Biochemist: An arginine on a helix of our target, a DUF4180 domain-containing protein, sits among the aromatic side chains of a nanobody. I number each chain sequentially, without an antibody scheme.

The target is: MNHSLHNINGQVIAELHANGTIIRDAQQFLEIMMNLPADKMVIHQACIDESFFDLRSGLAGEILQKVVNYSRQLGIVGDFSSYESKSLRDFIRESNKSNTVVFVSTLGDALKRLSA

The starting nanobody is: QVQLVESGGGMVQPGGSLRLSCAASGFTFDFFYDSWVRRAPGKGPEWVSTIFSDGEEKYYADSVKGRFTISRDNAKNTLYLQMNSLKPEDTALYYCARYEYYFRVFKQSYHWGQGTQVTVSS

This is the structural model for those sequences.
Amino acid sequence: MNHSLHNINGQVIAELHANGTIIRDAQQFLEIMMNLPADKMVIHQACIDESFFDLRSGLAGEILQKVVNYSRQLGIVGDFSSYESKSLRDFIRESNKSNTVVFVSTLGDALKRLSA
Amino acid sequence: QVQLVESGGGMVQPGGSLRLSCAASGFTFDFFYDSWVRRAPGKGPEWVSTIFSDGEEKYYADSVKGRFTISRDNAKNTLYLQMNSLKPEDTALYYCARYEYYFRVFKQSYHWGQGTQVTVSS
Repeated sequence: MNHSLHNINGQVIAELHANGTIIRDAQQFLEIMMNLPADKMVIHQACIDESFFDLRSGLAGEILQKVVNYSRQLGIVGDFSSYESKSLRDFIRESNKSNTVVFVSTLGDALKRLSA
Repeated sequence: QVQLVESGGGMVQPGGSLRLSCAASGFTFDFFYDSWVRRAPGKGPEWVSTIFSDGEEKYYADSVKGRFTISRDNAKNTLYLQMNSLKPEDTALYYCARYEYYFRVFKQSYHWGQGTQVTVSS
């Protein structure tokens, strides 16, 4: 799996690199997560299927559940400001209240939140 | 334990109207949305409409847009589907469903009713 490792104050965080969408369901996400050499991972918005951001698909809930069930942490880097769904914005805001799964606009912010 | 009970189905002629209800009990959650899903004879489930917990954000399948209206009375914990201009192809078993997500434990669950039959024929 193509990735970069970041070491922030002794904590190792894996940044996933992909050309386009490679995560289309929760099983694909789990396989990728379990094959990364770190318990903390960052993905970019473009690598995950857009249905993740349609809460009716259930994909967001499934992926977040995998992260927690396997004692991992996830940062998703992207631009979430253009989504018009209030429920999606509320979901993102609630998730951002902890450092377990965070939605942020930059890699730097993701690394900061995951190393806190 | 969450329970969903549908009612209001029946037989109606084309062009008629029906109002379906779904009474929910056992509800106490951070995030949820409710949906109507129907299953016509010989077909798999078809999503009809979704309403989110605030009662304002609503979505409809193209096949029912303009004819069906989803709503919820939060005080009664009851979901509604007003069905107007009914067609024979609307004949189906109609289920209400609730999706829930618990941020404290990062867990999702789905709950379904038993369904109420709608039959549209001459």

Structural biologist: The structures and binding outcomes we discuss are all computed predictions, not measurements.

Biochemist: Each step mutates the template, our best nanobody so far. Does Phe103Tyr in CDR3 make it stickier?

Structural biologist: No, it is predicted to be far less sticky. Phe103 rests against the target's helical Phe91, Glu94 and Ser95, whereas the tyrosine variant cannot be placed reliably. Perhaps the site has no room for a hydroxyl.

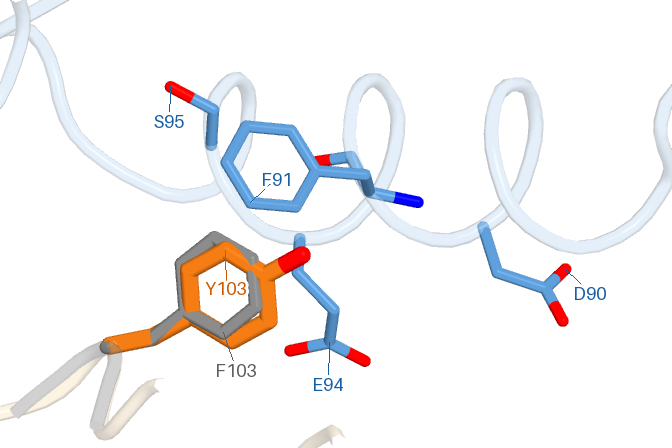
Phe103Tyr overlaid on the template's pose, with the old side chain gray, the new orange, and target Asp90, Phe91, Glu94 and Ser95 blue. Dashes in these pictures mark polar contacts in a single prediction; the text follows the consensus of the predictions, so the two can differ.

Biochemist: Does the CDR1 variant Phe31Lys bind less or more avidly?

Structural biologist: Far less avidly, by prediction. Phe31 lies against target Leu55, Ser87 and Phe91, and lysine leaves the binding arrangement uncertain. A charge probably suits this largely greasy patch poorly.

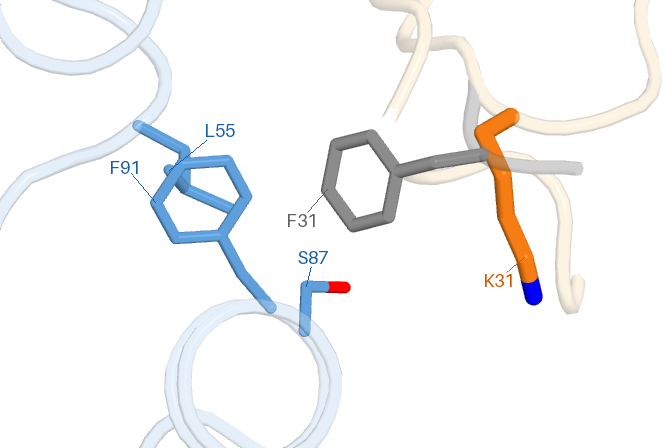
Phe31Lys beside target Leu55, Ser87 and Phe91.

Biochemist: Characterise the effect of Thr50Trp in CDR2.

Structural biologist: Favourable: predicted binding improves, and this becomes the template. Tryptophan keeps threonine's contact with target Arg56, while the nanobody's framework Trp47 loses its own. The broad ring may offer the positively charged arginine a better surface.

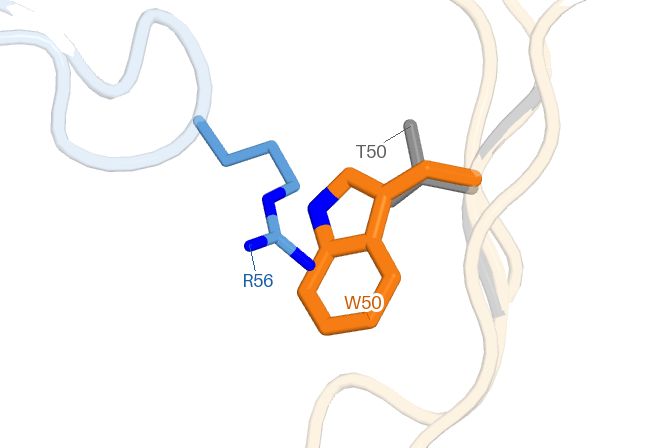
Thr50Trp beside target Arg56.

Biochemist: Is the nanobody stickier with Tyr59Arg, also in CDR2?

Structural biologist: No, less sticky in the model. Tyr59 leans on target Arg56, but arginine only grazes Arg56 and Ser85, possibly because like charges repel. Nearby contacts rearrange, and a new salt bridge from nanobody Asp54 to target Lys86 does not compensate.

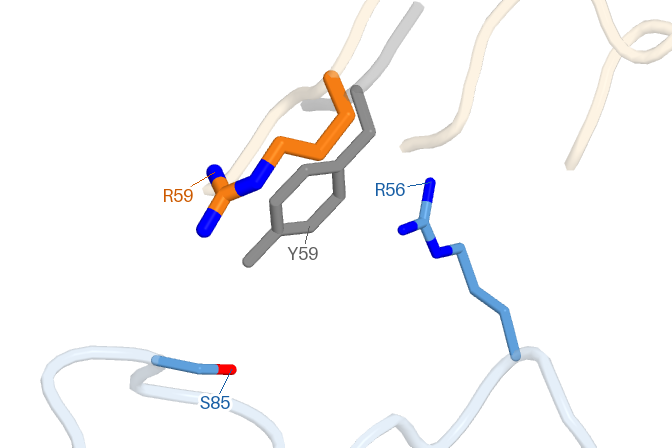
Tyr59Arg with target Arg56 and Ser85.

Biochemist: Does Phe103Lys bind less or more avidly than the template?

Structural biologist: Far less avidly, the prediction says. No dependable complex emerges without the ring against target Phe91, Glu94 and Ser95. Lysine could in principle pair with that glutamate, but nonpolar packing seems to matter more.

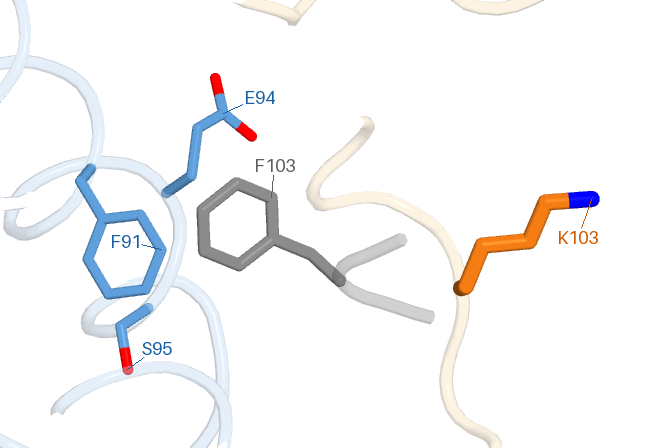
Phe103Lys overlaid on the template's pose, with target Phe91, Glu94 and Ser95.

Biochemist: How does Tyr33Gly in CDR1 affect binding?

Structural biologist: Very unfavourably: computed binding suffers badly. Tyr33 presses on target Arg56 and hydrogen-bonds to the backbone of Leu55 and Arg56. Glycine removes the side chain and may loosen the loop, which could explain the variant's uncertain placement.

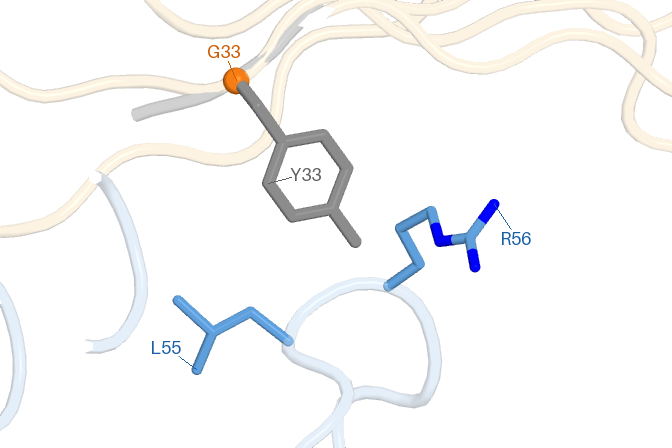
Tyr33Gly overlaid on the template's pose, with target Leu55 and Arg56.

Biochemist: Does Phe52Ile in CDR2 make it stickier?

Structural biologist: No, it is expected to be much less sticky. Phe52 touches target Leu55, Arg56 and Ser87, and isoleucine yields no convincing fit. Greasiness alone apparently cannot replace a flat ring here.

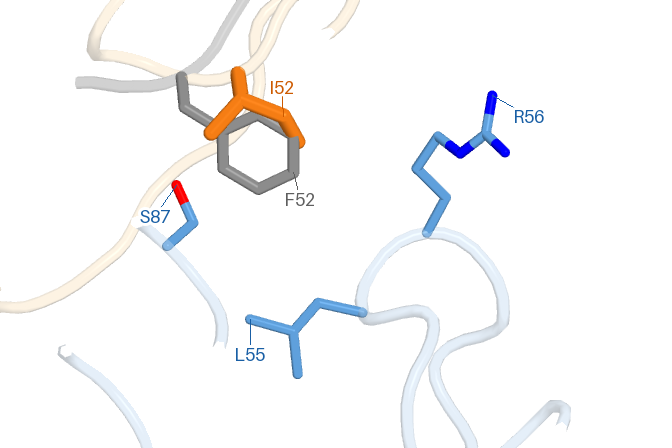
Phe52Ile near target Leu55, Arg56 and Ser87.

Biochemist: Is binding less or more avid with Tyr33Glu?

Structural biologist: Far less avid, as modelled. Tyrosine's contacts with target Leu55 and Arg56 give way to an unreliable arrangement. A charge opposite to the arginine's seems no substitute for the ring.

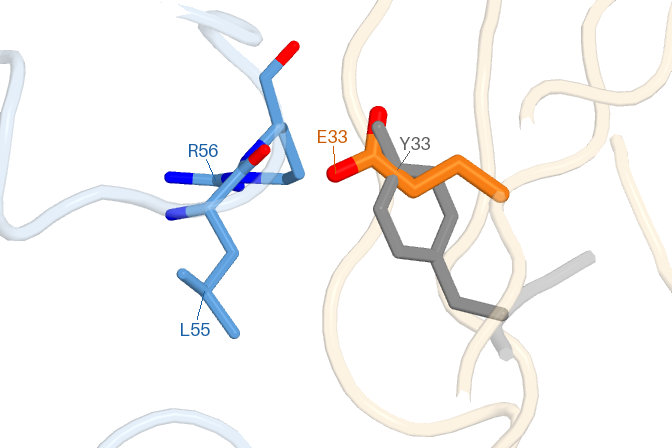
Tyr33Glu beside target Leu55 and Arg56.

Biochemist: Characterise the effect of Phe31Ile.

Structural biologist: Unfavourable: predicted binding suffers. Where phenylalanine meets target Leu55, Ser87 and Phe91, isoleucine holds no consistent contact, probably because it is shorter and branched. Nanobody Gln108 also loses its backbone hydrogen bond to target Gln65.

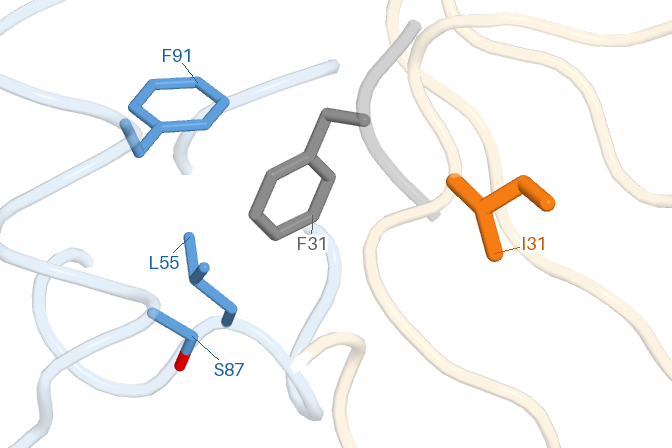
Phe31Ile with target Leu55, Ser87 and Phe91.

Biochemist: Does Tyr33Leu give a stickier nanobody?

Structural biologist: No, a far less sticky one, by prediction. Leucine is hydrophobic, but has neither the aromatic face nor the hydroxyl that tyrosine brings to target Leu55 and Arg56, and the nanobody's position becomes doubtful.

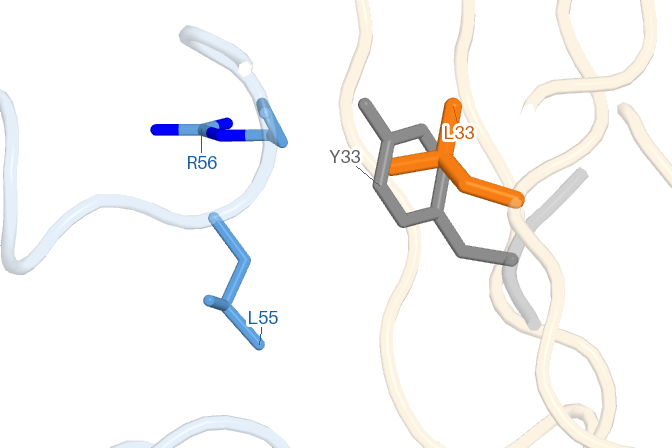
Tyr33Leu near target Leu55 and Arg56.

Biochemist: And Tyr33Asn, less or more avid?

Structural biologist: Much less avid in the model, with no trustworthy complex. Asparagine can form hydrogen bonds, but is probably too small to cover target Arg56 as tyrosine does.

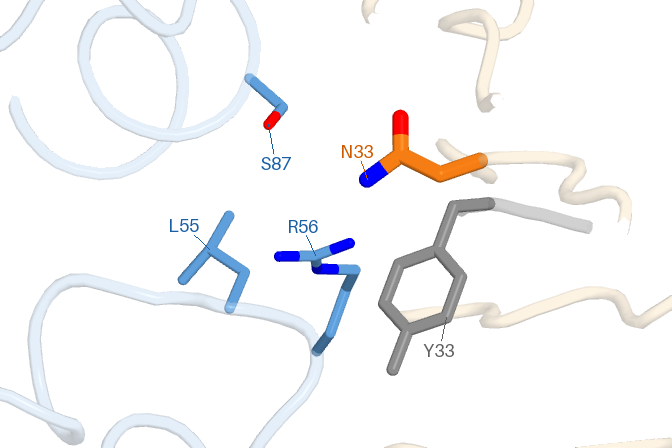
Tyr33Asn with target Leu55, Arg56 and Ser87.

Biochemist: What is the effect of Phe106Tyr in CDR3?

Structural biologist: Neutral: predicted binding is about the same, so the template keeps Phe106. Both rings contact target Val68 and Thr100. Tyrosine adds a hydrogen bond to target Ser98, while nanobody Gln108 loses its backbone bond to target Gln65, and the changes may cancel.

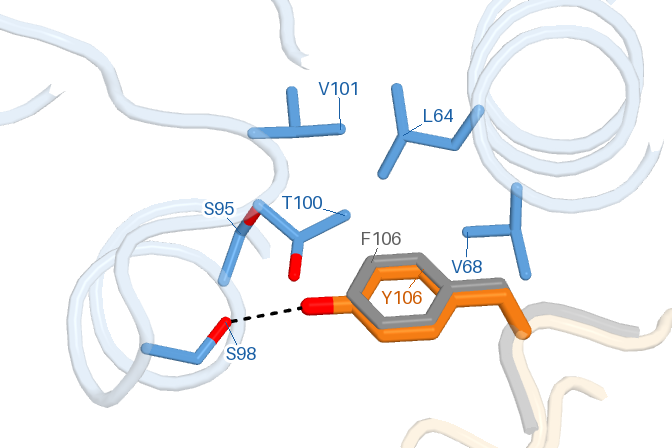
Phe106Tyr among target Leu64, Val68, Ser95, Ser98, Thr100 and Val101.

Biochemist: Does Phe103Thr make it stickier?

Structural biologist: No, far less sticky, as computed, and no clear binding mode remains. Small, polar threonine presumably cannot span target Phe91, Glu94 and Ser95 as the ring does.

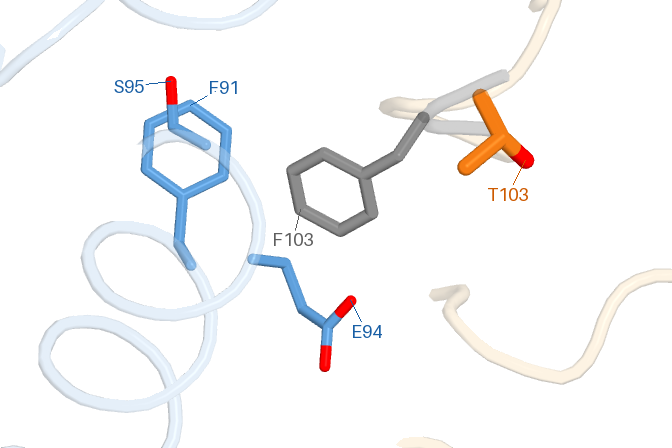
Phe103Thr beside target Phe91, Glu94 and Ser95.

Biochemist: Does Phe103Arg bind less or more avidly?

Structural biologist: Far less avidly, by prediction. Arginine has length and a flat tip, yet nothing dependable replaces the packing against target Phe91, Glu94 and Ser95. Every replacement here is more polar than phenylalanine, which suggests the spot needs a nonpolar occupant.

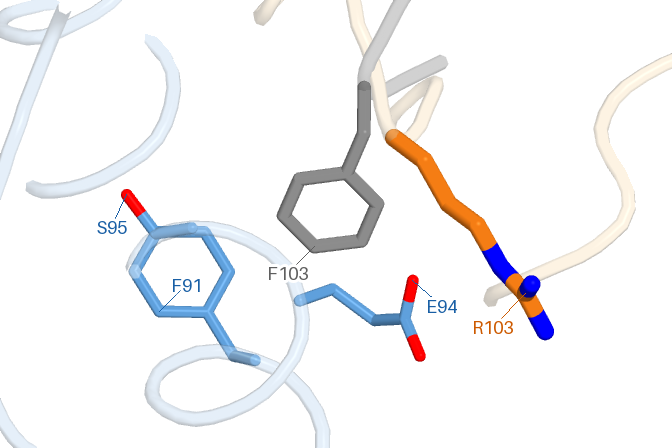
Phe103Arg near target Phe91, Glu94 and Ser95.

Biochemist: Characterise the effect of Glu57Asn in CDR2.

Structural biologist: Strongly unfavourable: modelled binding suffers greatly. Glu57 hydrogen-bonds to target Ser85 and Ser87, including the latter's backbone. Shorter, uncharged asparagine probably cannot sustain that network, and the variant has no reliable placement.

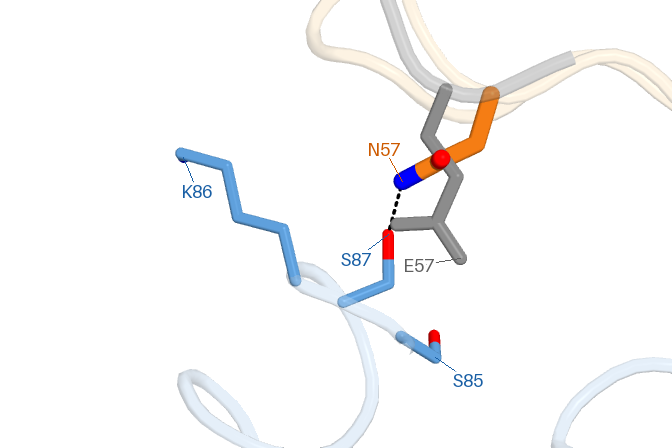
Glu57Asn with target Ser85, Lys86 and Ser87.

Biochemist: Is Tyr33Asp any stickier?

Structural biologist: No, it is predicted to be far less sticky. Without tyrosine against target Leu55 and Arg56, the complex is again poorly defined. As with glutamate, an acid apparently cannot do the ring's job.

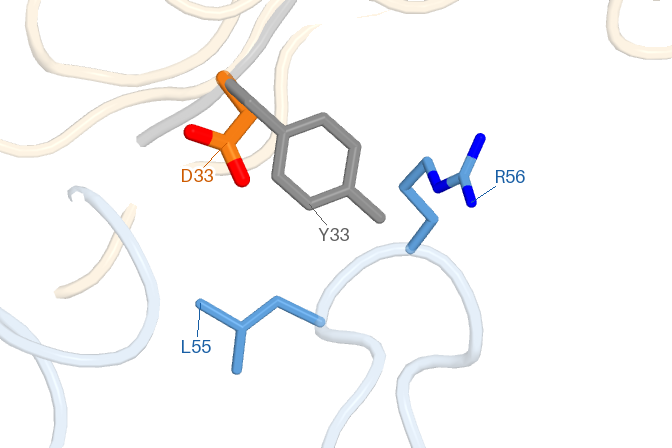
Tyr33Asp overlaid on the template's pose, with target Leu55 and Arg56.

Biochemist: Does Tyr33Phe bind less or more avidly?

Structural biologist: More avidly in the prediction, so it joins Trp50 in the template. Phenylalanine gives up the hydrogen bonds to the target's backbone but lies against Leu55 as well as Arg56. Elsewhere, nanobody Tyr101 loses contact with target Leu64. Taken together, the variants at position 33 suggest that the aromatic ring matters and the hydroxyl is dispensable.

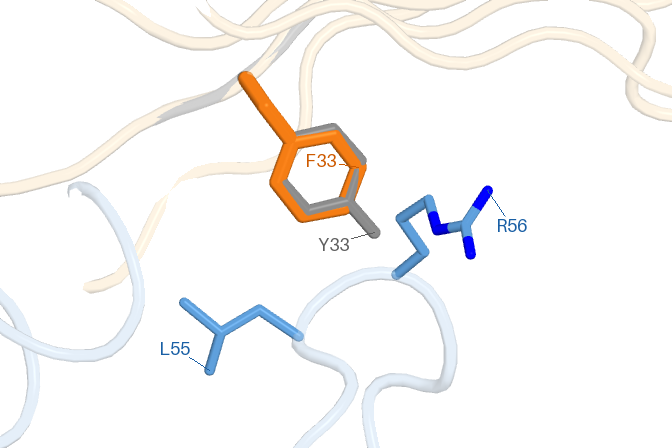
Tyr33Phe beside target Leu55 and Arg56.

Biochemist: What is the effect of Tyr101Phe in CDR3?

Structural biologist: Very favourable: predicted binding improves greatly, and the template takes it on. The ring keeps its contacts with target Gly61 and Phe91 and regains Leu64, while nanobody Gln108 gains a hydrogen bond to the backbone of target Glu62. Removing the hydroxyl plausibly lets the ring settle into a hydrophobic patch without burying a polar group.

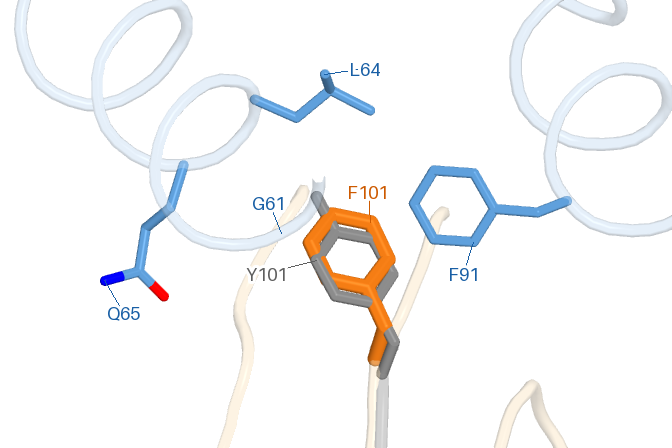
Tyr101Phe among target Gly61, Leu64, Gln65 and Phe91.

Biochemist: Does Val105Met in CDR3 make it stickier?

Structural biologist: No, about equally sticky, as modelled, so Val105 stays. Either side chain only brushes target Val68, which probably explains the indifference.

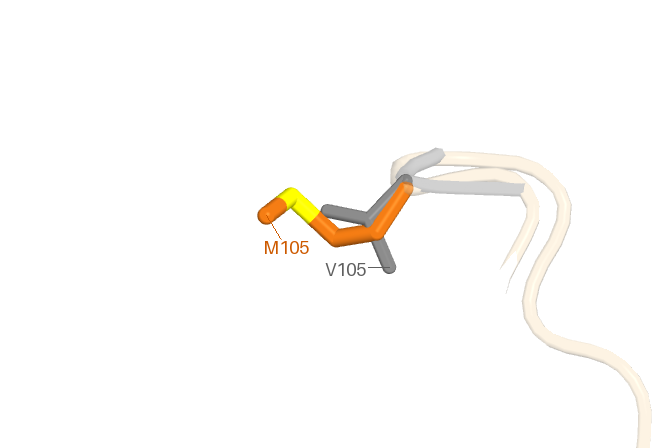
Val105Met, with no target residue close enough to be drawn.

Biochemist: Which design comes out best overall?

Structural biologist: The one carrying Thr50Trp, Tyr33Phe and Tyr101Phe. It is predicted to bind far better than the start, with a confidently modelled interface.

Its sequence is: QVQLVESGGGMVQPGGSLRLSCAASGFTFDFFFDSWVRRAPGKGPEWVSWIFSDGEEKYYADSVKGRFTISRDNAKNTLYLQMNSLKPEDTALYYCARYEFYFRVFKQSYHWGQGTQVTVSS

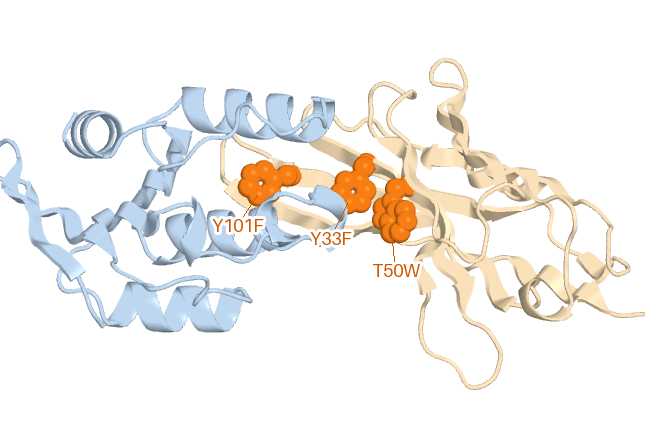
The whole final complex, with the target pale blue, the nanobody pale orange and the side chains that differ from the start as orange spheres.

Biochemist: So what does this target want from a binder?

Structural biologist: The predictions favour aromatic rings over neighbouring patches. Around target Arg56, the nanobody places Phe33, Trp50, Phe52 and Tyr59, with the phenylalanines also covering target Leu55. Around target Phe91, they favour plain phenylalanine at nanobody positions 31, 101 and 103. Nanobody Glu57 supplies a polar anchor to target Ser85 and Ser87. Its Gln108 bonds to target Glu62 and Gln65, though no mutation tests that residue.

They disfavour trading the nanobody's rings at 31, 33, 52, 59 or 103 for the charged, small or aliphatic side chains tried there, or swapping Glu57 for asparagine. Hydroxyls depend on their surroundings: tyrosine is tolerated at 106, where it reaches target Ser98, but at 33, 101 and 103 predicted binding is better with the bare ring.